Nanobody substitutions against a gammaproteobacterial toxin

An aspartate stood out at this site, a negative charge beside a helical patch of leucines and methionines. The target was a toxin from Gammaproteobacteria, possibly a single domain of it, and the binder was a nanobody. All structures and changes in binding described here were computed, and none was measured.

Target sequence: MTRYQFTIQARQDLIQIRRFTLEHWGSKHSISYLEELKRTVELLSDMPLMGKNCSDDLGKDIYRFLCGSHAIYYFTISGSIIVIAILHQSMVPENHLTNRL

Starting nanobody: QVQLQESGGGLVQAGGSLRLSCAASGYTFSFKTTAWYRQAPGKEREFVAAITRDGYAVYADSVKGRFTISRDNAKNTVYLQMNSLKPEDTAVYYCAAGVEVGGERETYWGQGTQVTVSS

Numbering ran sequentially along each chain, following no antibody scheme. At the start, the nanobody's framework and CDR2 loop covered target L43, L49, M50 and F65, and its D54 formed a salt bridge with target R39. CDR1 met the aspartate, target D46, and its neighbor M47, while CDR3 reached target R3. Each round applied substitutions to the best design so far, the incumbent.

1. The first round tried V58I+G103Q. In CDR2, V58 rested against target L43 and F65, while in CDR3 the backbone of G103 hydrogen-bonded to target R3. The pair was predicted to diminish binding and was dropped. I58 kept the same partners, but Q103 made no lasting contact, and binder K32 came off target D46. Replacing a flexible glycine may have reshaped the loop, though the bulkier isoleucine could also have contributed.

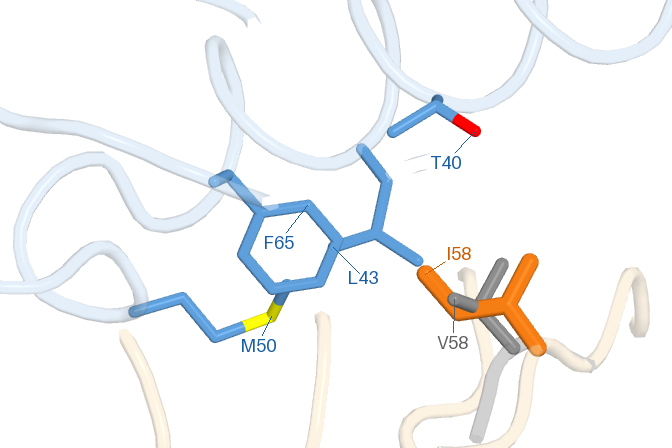
V58I, with the old side chain in gray, the new one in orange, and target T40, L43, M50 and F65 in blue. In every panel, a dashed line is a polar contact in that particular model; the text counts only contacts that most of the models share.

2. A50R+G98V enlarged two small residues: A50 in CDR2, which lay against target L43 and M50, and G98 in CDR3, which grazed target M47. By the model, the variant was far less likely to bind, and the starting design stayed. No reliable binding geometry emerged, so contacts could not explain the loss. Plausibly, a long, charged arginine did not fit the hydrophobic space around the alanine.

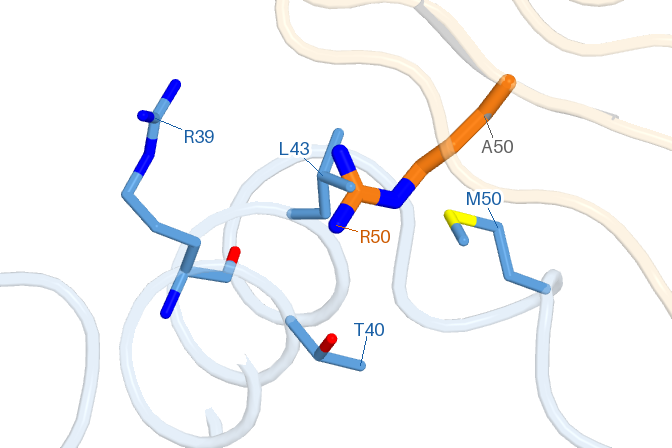
A50R, laid onto the earlier design's pose, with target R39, T40, L43 and M50.

3. Next came T33R+R105I. T33 in CDR1 touched target L43 and M47 and hydrogen-bonded to D46. R105 in CDR3 hydrogen-bonded to the backbone of target S45 and G79 and leaned on D46 and P48. Predicted binding diminished sharply, and neither substitution was kept. The variant could not be placed with confidence. Crowding at position 33 and the loss of hydrogen-bond donors at 105 were both possible causes.

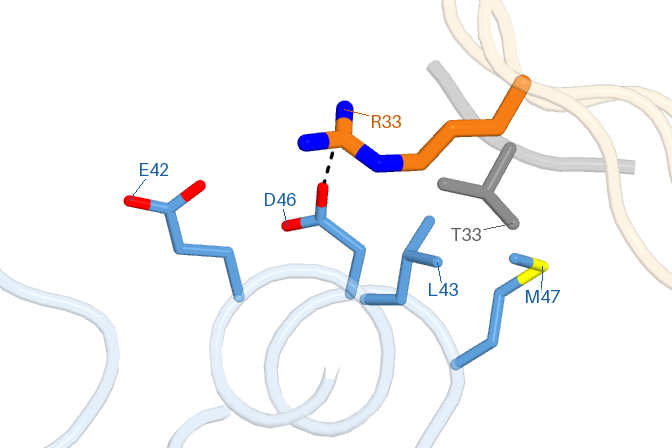
T33R beside target E42, L43, D46 and M47.

4. K32Y+Y56D replaced a CDR1 lysine that lay against target D46, near the like charge of R3, and a CDR2 tyrosine that covered target R39 and L43. The model rated this design much less likely to bind, and it was discarded. Its position on the target was uncertain. A short, charged aspartate seemed a poor replacement for a broad ring, but its effect could not be separated from that of K32Y.

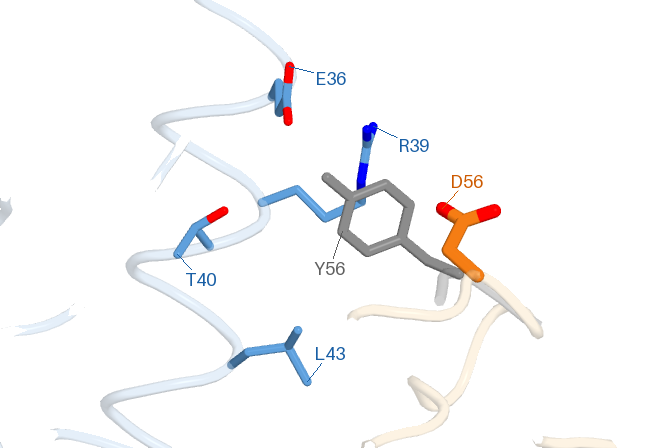
Y56D with target E36, R39, T40 and L43.

5. Y56K+E100Y changed the same tyrosine over target R39 and L43, along with the CDR3 glutamate that paired with target R3. Together they were predicted to diminish binding greatly, leaving the incumbent in place. Again there was no dependable structure to inspect. Lysine may have brought an unwelcome positive charge toward target R39, while tyrosine at 100 could not form a salt bridge.

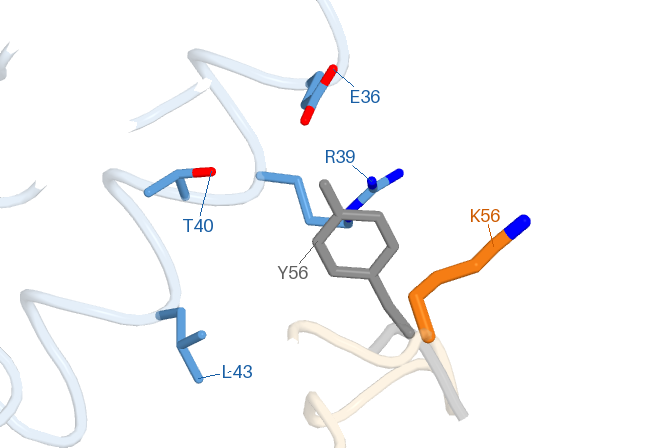
Y56K with target E36, R39, T40 and L43.

6. In Y56F+G98R, the ring over target R39 and L43 lost its hydroxyl, and the glycine that grazed target M47 gained a long side chain. The combination was predicted to boost binding and became the incumbent. F56 touched target E36 as well as R39 and L43. R98 lay along target D46 and hydrogen-bonded to its backbone, while binder E100 lost its salt bridge to target R3. Keeping a ring while bringing a positive donor to the aspartate probably suited the site, though neither substitution was tested alone.

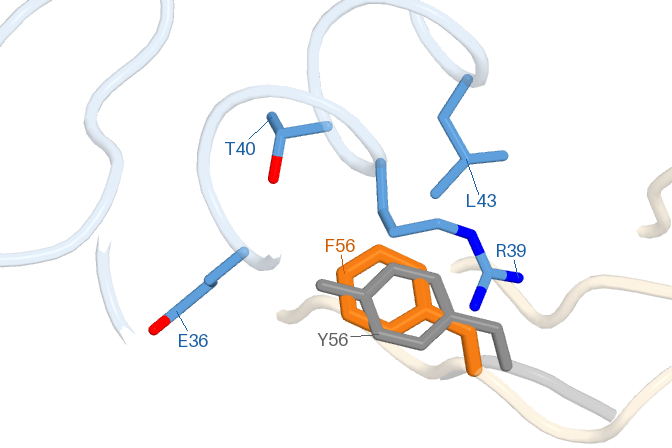
Y56F with target E36, R39, T40 and L43.

7. K32H+F56D altered K32, by now salt-bridged to target D46, and the ring lying against target E36, R39 and L43. The result was far less likely to bind, by the model, and was set aside. Neither new residue held a steady contact. Binder D54 lost its bridge to target R39 and binder A35 left target M47, despite new contacts around target S45, P48 and L49. Removing the ring and adding an acid near target E36 may have loosened CDR2.

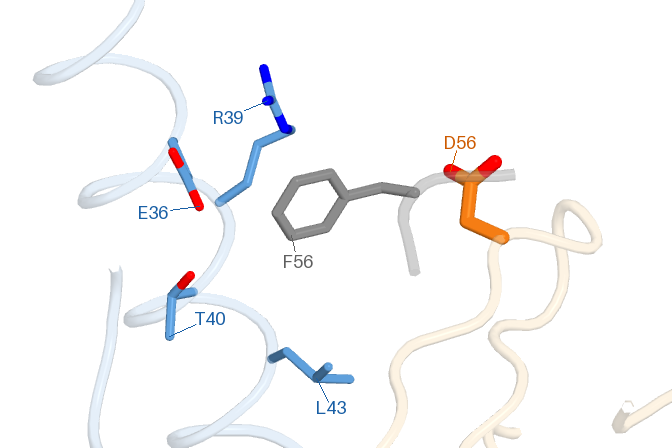
F56D near target E36, R39, T40 and L43.

8. This round combined T33N+A96M. T33 touched target L43 and M47 and hydrogen-bonded to D46, whereas A96 in CDR3 scarcely reached target M47. The model predicted a boost in binding, and both substitutions were carried forward. N33 preserved the threonine's contacts, and M96 settled against target M47, as did binder R98. Binder K32 let go of target D46, and binder F56 of target L43. Fuller burial of the target methionine was a plausible reason for the gain, although the asparagine may have shared in it.

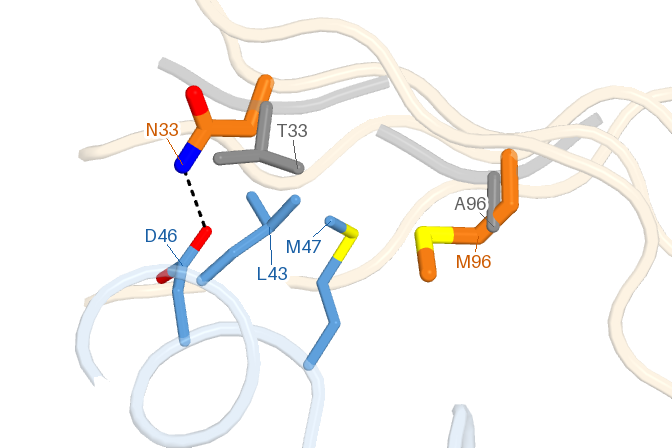
T33N+A96M with target L43, D46 and M47.

9. A35W+R105D replaced a CDR1 alanine that sat against target M47 and the arginine that now formed a salt bridge with target D46, close to R3. Binding was predicted to diminish steeply, so the round 8 design remained the incumbent. W35 touched target D46 and M47, but D105 found no stable partner. Binder N33 and A50 lost their contacts with target M47 and M50, respectively, and binder R98 lost its backbone hydrogen bond. Tryptophan may have wedged the surfaces apart, and the charge reversal probably repelled target D46.

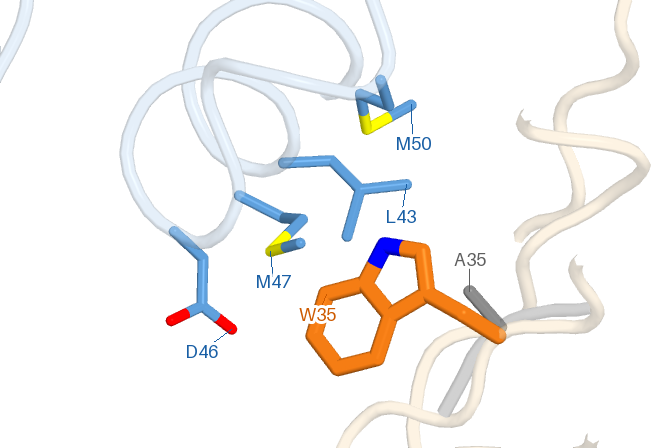
A35W among target L43, D46, M47 and M50.

10. T52S+E100Y involved a CDR2 threonine resting on target L43 and a glutamate that no longer had a steady partner. Predicted binding was essentially unchanged, and the incumbent stayed. S52 only brushed target R39 and L43, and Y100 remained unengaged. Binder Y37 picked up target L49 and the M50 backbone, and binder F56 regained target L43, perhaps in compensation. The tolerance of E100Y here hinted that Y56K had been the larger problem in round 5, albeit in a different background.

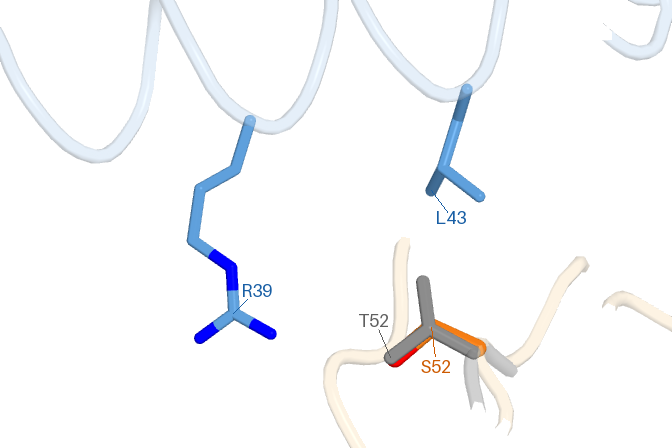
T52S beside target R39 and L43.

11. T52S+R98M again trimmed the threonine on target L43, and also replaced the arginine that touched target M47 and held D46 through a salt bridge and a backbone hydrogen bond. By the model, this variant was about as likely to bind as the incumbent, which was retained. S52 made only glancing contact, and M98 lay against target D46. Binder K32 formed a bridge to that aspartate as binder R105 lost its own. The charge at 98 thus seemed dispensable when a long side chain remained and another cation stepped in.

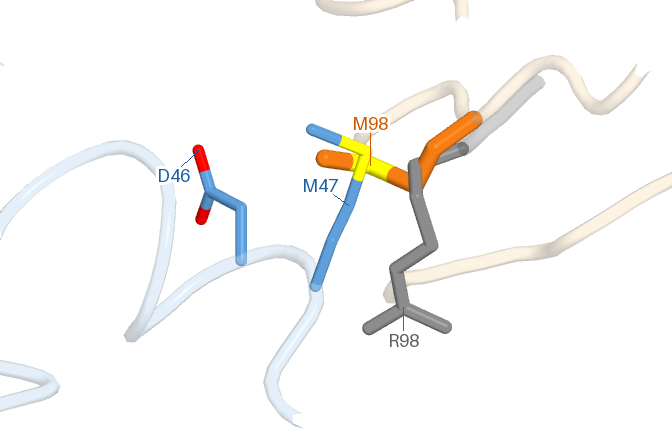
R98M beside target D46 and M47.

12. T52D+R98G changed the same two residues, the threonine on target L43 and the arginine on target D46 and M47. These substitutions were predicted to diminish binding and were not adopted. D52 gained a salt bridge with target R39, but G98 made no lasting contact. Compared with methionine in the previous round, glycine probably left too much surface uncovered, though an acid next to target L43 may have carried its own cost.

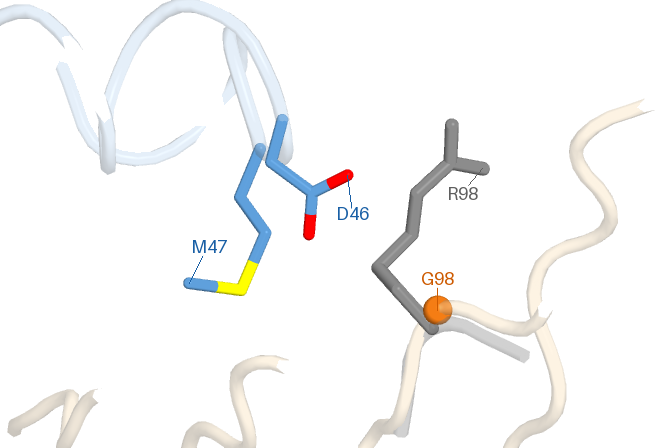
R98G beside target D46 and M47.

13. N33H+R98K exchanged two residues that both hydrogen-bonded to target D46 and touched M47, with N33 also reaching target L43. The model judged the variant less likely to bind, and it was dropped. H33 kept the asparagine's contacts and pressed against target D46. K98 kept the backbone hydrogen bond but not the salt bridge, which binder K32 now supplied, and binder A50 came off target M50. The larger histidine may have shifted the fit, but the contacts gave no clear explanation.

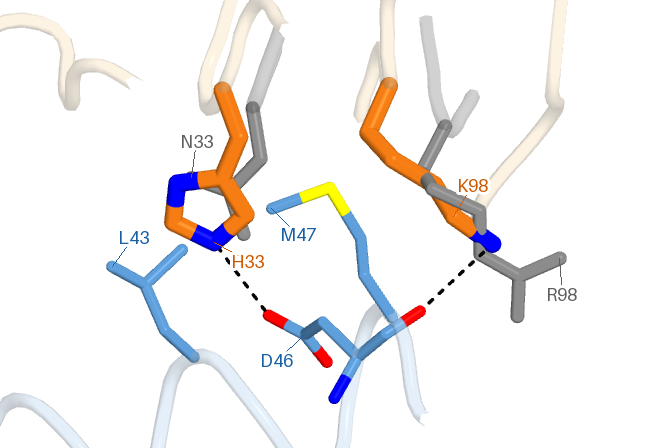
N33H+R98K with target L43, D46 and M47.

14. In F56D+R105K, the outgoing residues were the ring on target E36 and R39 and the arginine that lay against and paired with target D46. Predicted binding diminished greatly, and the incumbent held. K105 retained the salt bridge without the close packing. D56 hardly reached target R39, and binder D54 lost its bridge to that residue, as in round 7. The repetition suggested that the ring helped to hold target R39 and CDR2 together.

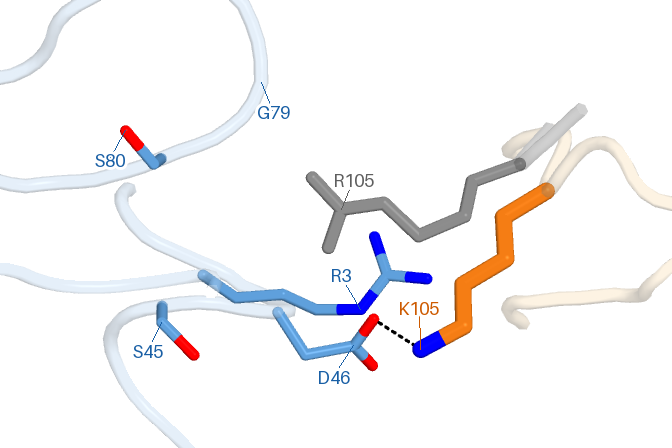
R105K with target R3, S45, D46, G79 and S80.

15. N33R+R98M replaced the asparagine on target L43, D46 and M47 and the arginine on target D46 and M47. The design was less likely to bind, by the model, and was not kept. R33 preserved the hydrophobic contacts and formed a salt bridge with target D46, against which M98 also lay. Binder K32 and E100 gained bridges, while R105 lost its own and A50 left target M50. Since R98M had been tolerated in round 11, the bulk of R33 was the likelier cause.

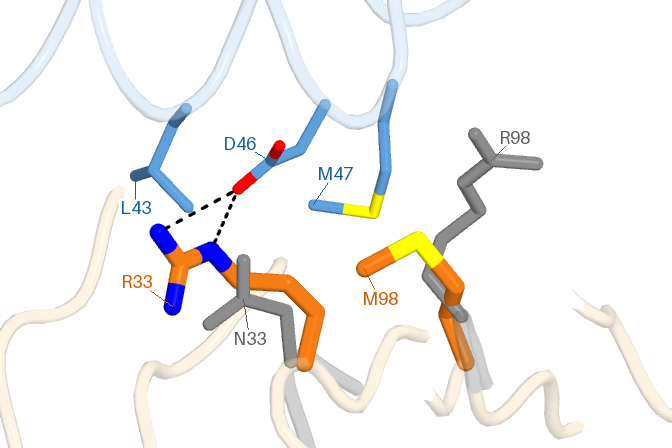
N33R+R98M with target L43, D46 and M47.

16. V58T+Y59F changed neighbors in CDR2, where V58 touched target L43 and F65, and Y59 only skimmed target F65. The model predicted little change in binding, and the incumbent continued. T58 made faint contact with target L43, M50 and F65, and F59 remained peripheral. A new hydrogen bond from binder T52 to target R39, and the return of binder F56 to target L43, may have offset the looser packing.

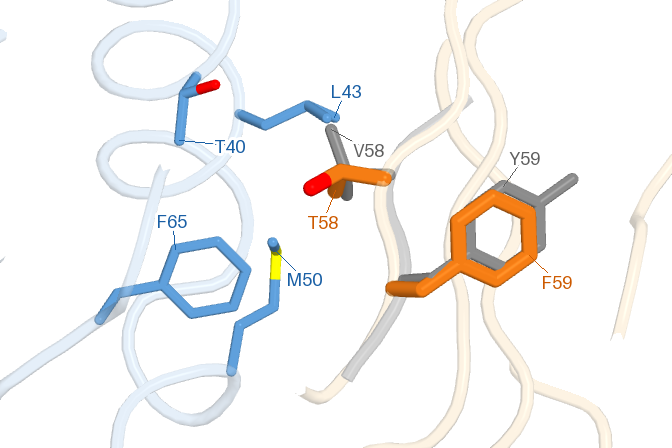
V58T+Y59F with target T40, L43, M50 and F65.

17. N33L+F56Y replaced the asparagine that hydrogen-bonded to target D46 beside L43 and M47, and restored the hydroxyl to the ring on target E36 and R39. The pair was predicted to diminish binding severely and was rejected. L33 touched only target M47, while Y56 covered target R39 and L43 and hydrogen-bonded to T40. Tyrosine had been workable in the starting design, so suspicion fell mainly on the lost polar contact at 33, although this round did not isolate it.

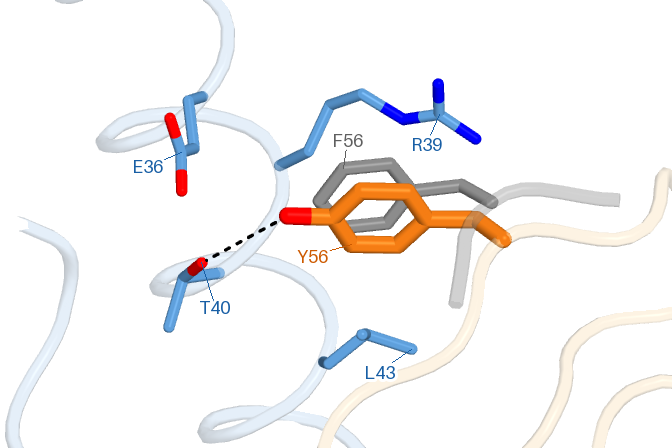
F56Y with target E36, R39, T40 and L43.

18. N33H+M96A enlarged the residue on target L43, D46 and M47 and shortened the methionine lying against target M47. This left the nanobody less likely to bind, by the model, and the incumbent stood. H33 again kept the hydrogen bond to target D46, but A96 had no steady contact, and binder R98 also slipped off target M47. The result fitted a benefit from covering that methionine, with the caveat that histidine might itself have been unfavorable.

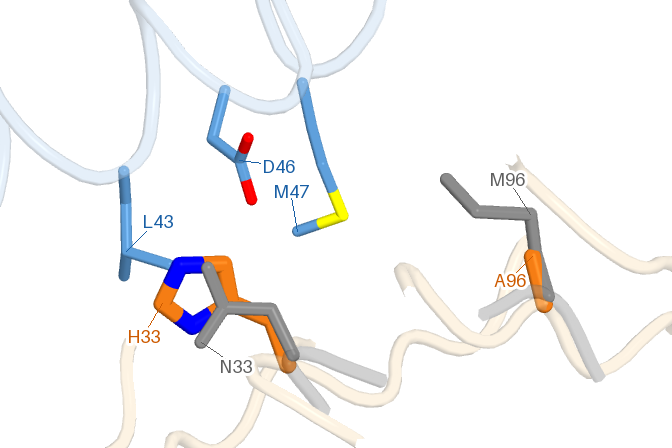
N33H+M96A with target L43, D46 and M47.

19. F56L+R105K substituted the ring on target E36 and R39 and the arginine paired with target D46. Binding was predicted to diminish by a wide margin, and the variant was discarded. L56 touched only target R39, K105 kept its salt bridge without the packing, and binder D54 again lost its bridge to target R39. Hydrophobicity alone seemed insufficient at 56, although R105K, shared with round 14, could have contributed to both losses.

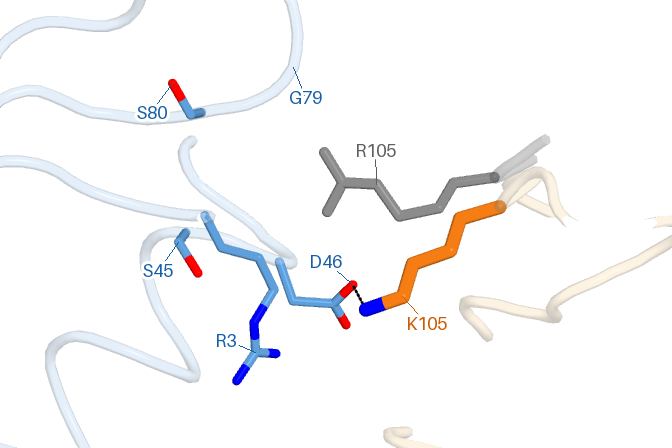
R105K near target R3, S45, D46, G79 and S80.

The best design overall was the incumbent from round 8, carrying T33N+Y56F+A96M+G98R. By the model, it was far more likely to bind than the starting nanobody, and its interface was predicted with confidence.

Final nanobody: QVQLQESGGGLVQAGGSLRLSCAASGYTFSFKNTAWYRQAPGKEREFVAAITRDGFAVYADSVKGRFTISRDNAKNTVYLQMNSLKPEDTAVYYCMARVEVGGERETYWGQGTQVTVSS

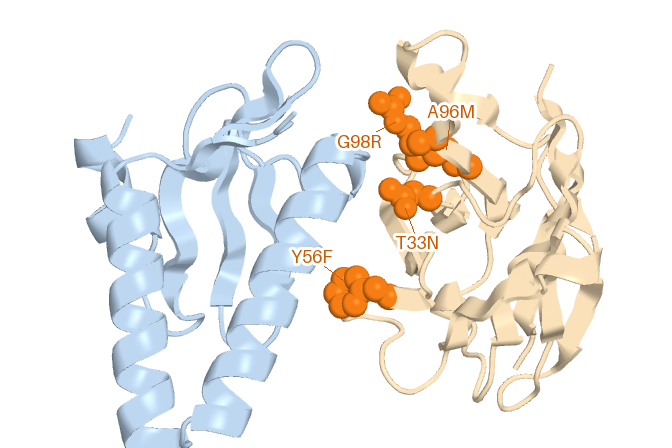
The whole final complex, with the target in pale blue, the binder in pale orange, and side chains that differ from the start as orange spheres.

The predictions favored a binder that surrounded target D46 with polar partners while covering the hydrophobic patch beside it. Because substitutions came in pairs, the preferences at single positions remained inferences. Around the aspartate, they pointed to a compact hydrogen-bonding residue at binder position 33, such as asparagine or threonine, a long side chain at 98, either arginine or methionine, and arginine at 105. On the patch, binder M96 and A35 covered target M47, while binder F47, A50, T52 and V58 shared target L43, M50 and F65. At target R39, the preference was for an aromatic ring at binder position 56, alongside the salt bridge from D54.

The predictions tolerated conservative changes at binder positions 52 and 59, threonine at 58, and tyrosine at 100 once that position had disengaged. They disfavored designs with a charged or aliphatic residue at 56, large residues at 35 or 50, a bulky or purely hydrophobic residue at 33, or very small ones at 96 or 98. Extra salt bridges did not by themselves boost predicted binding, which appeared to depend more on a close fit around target D46, M47 and R39.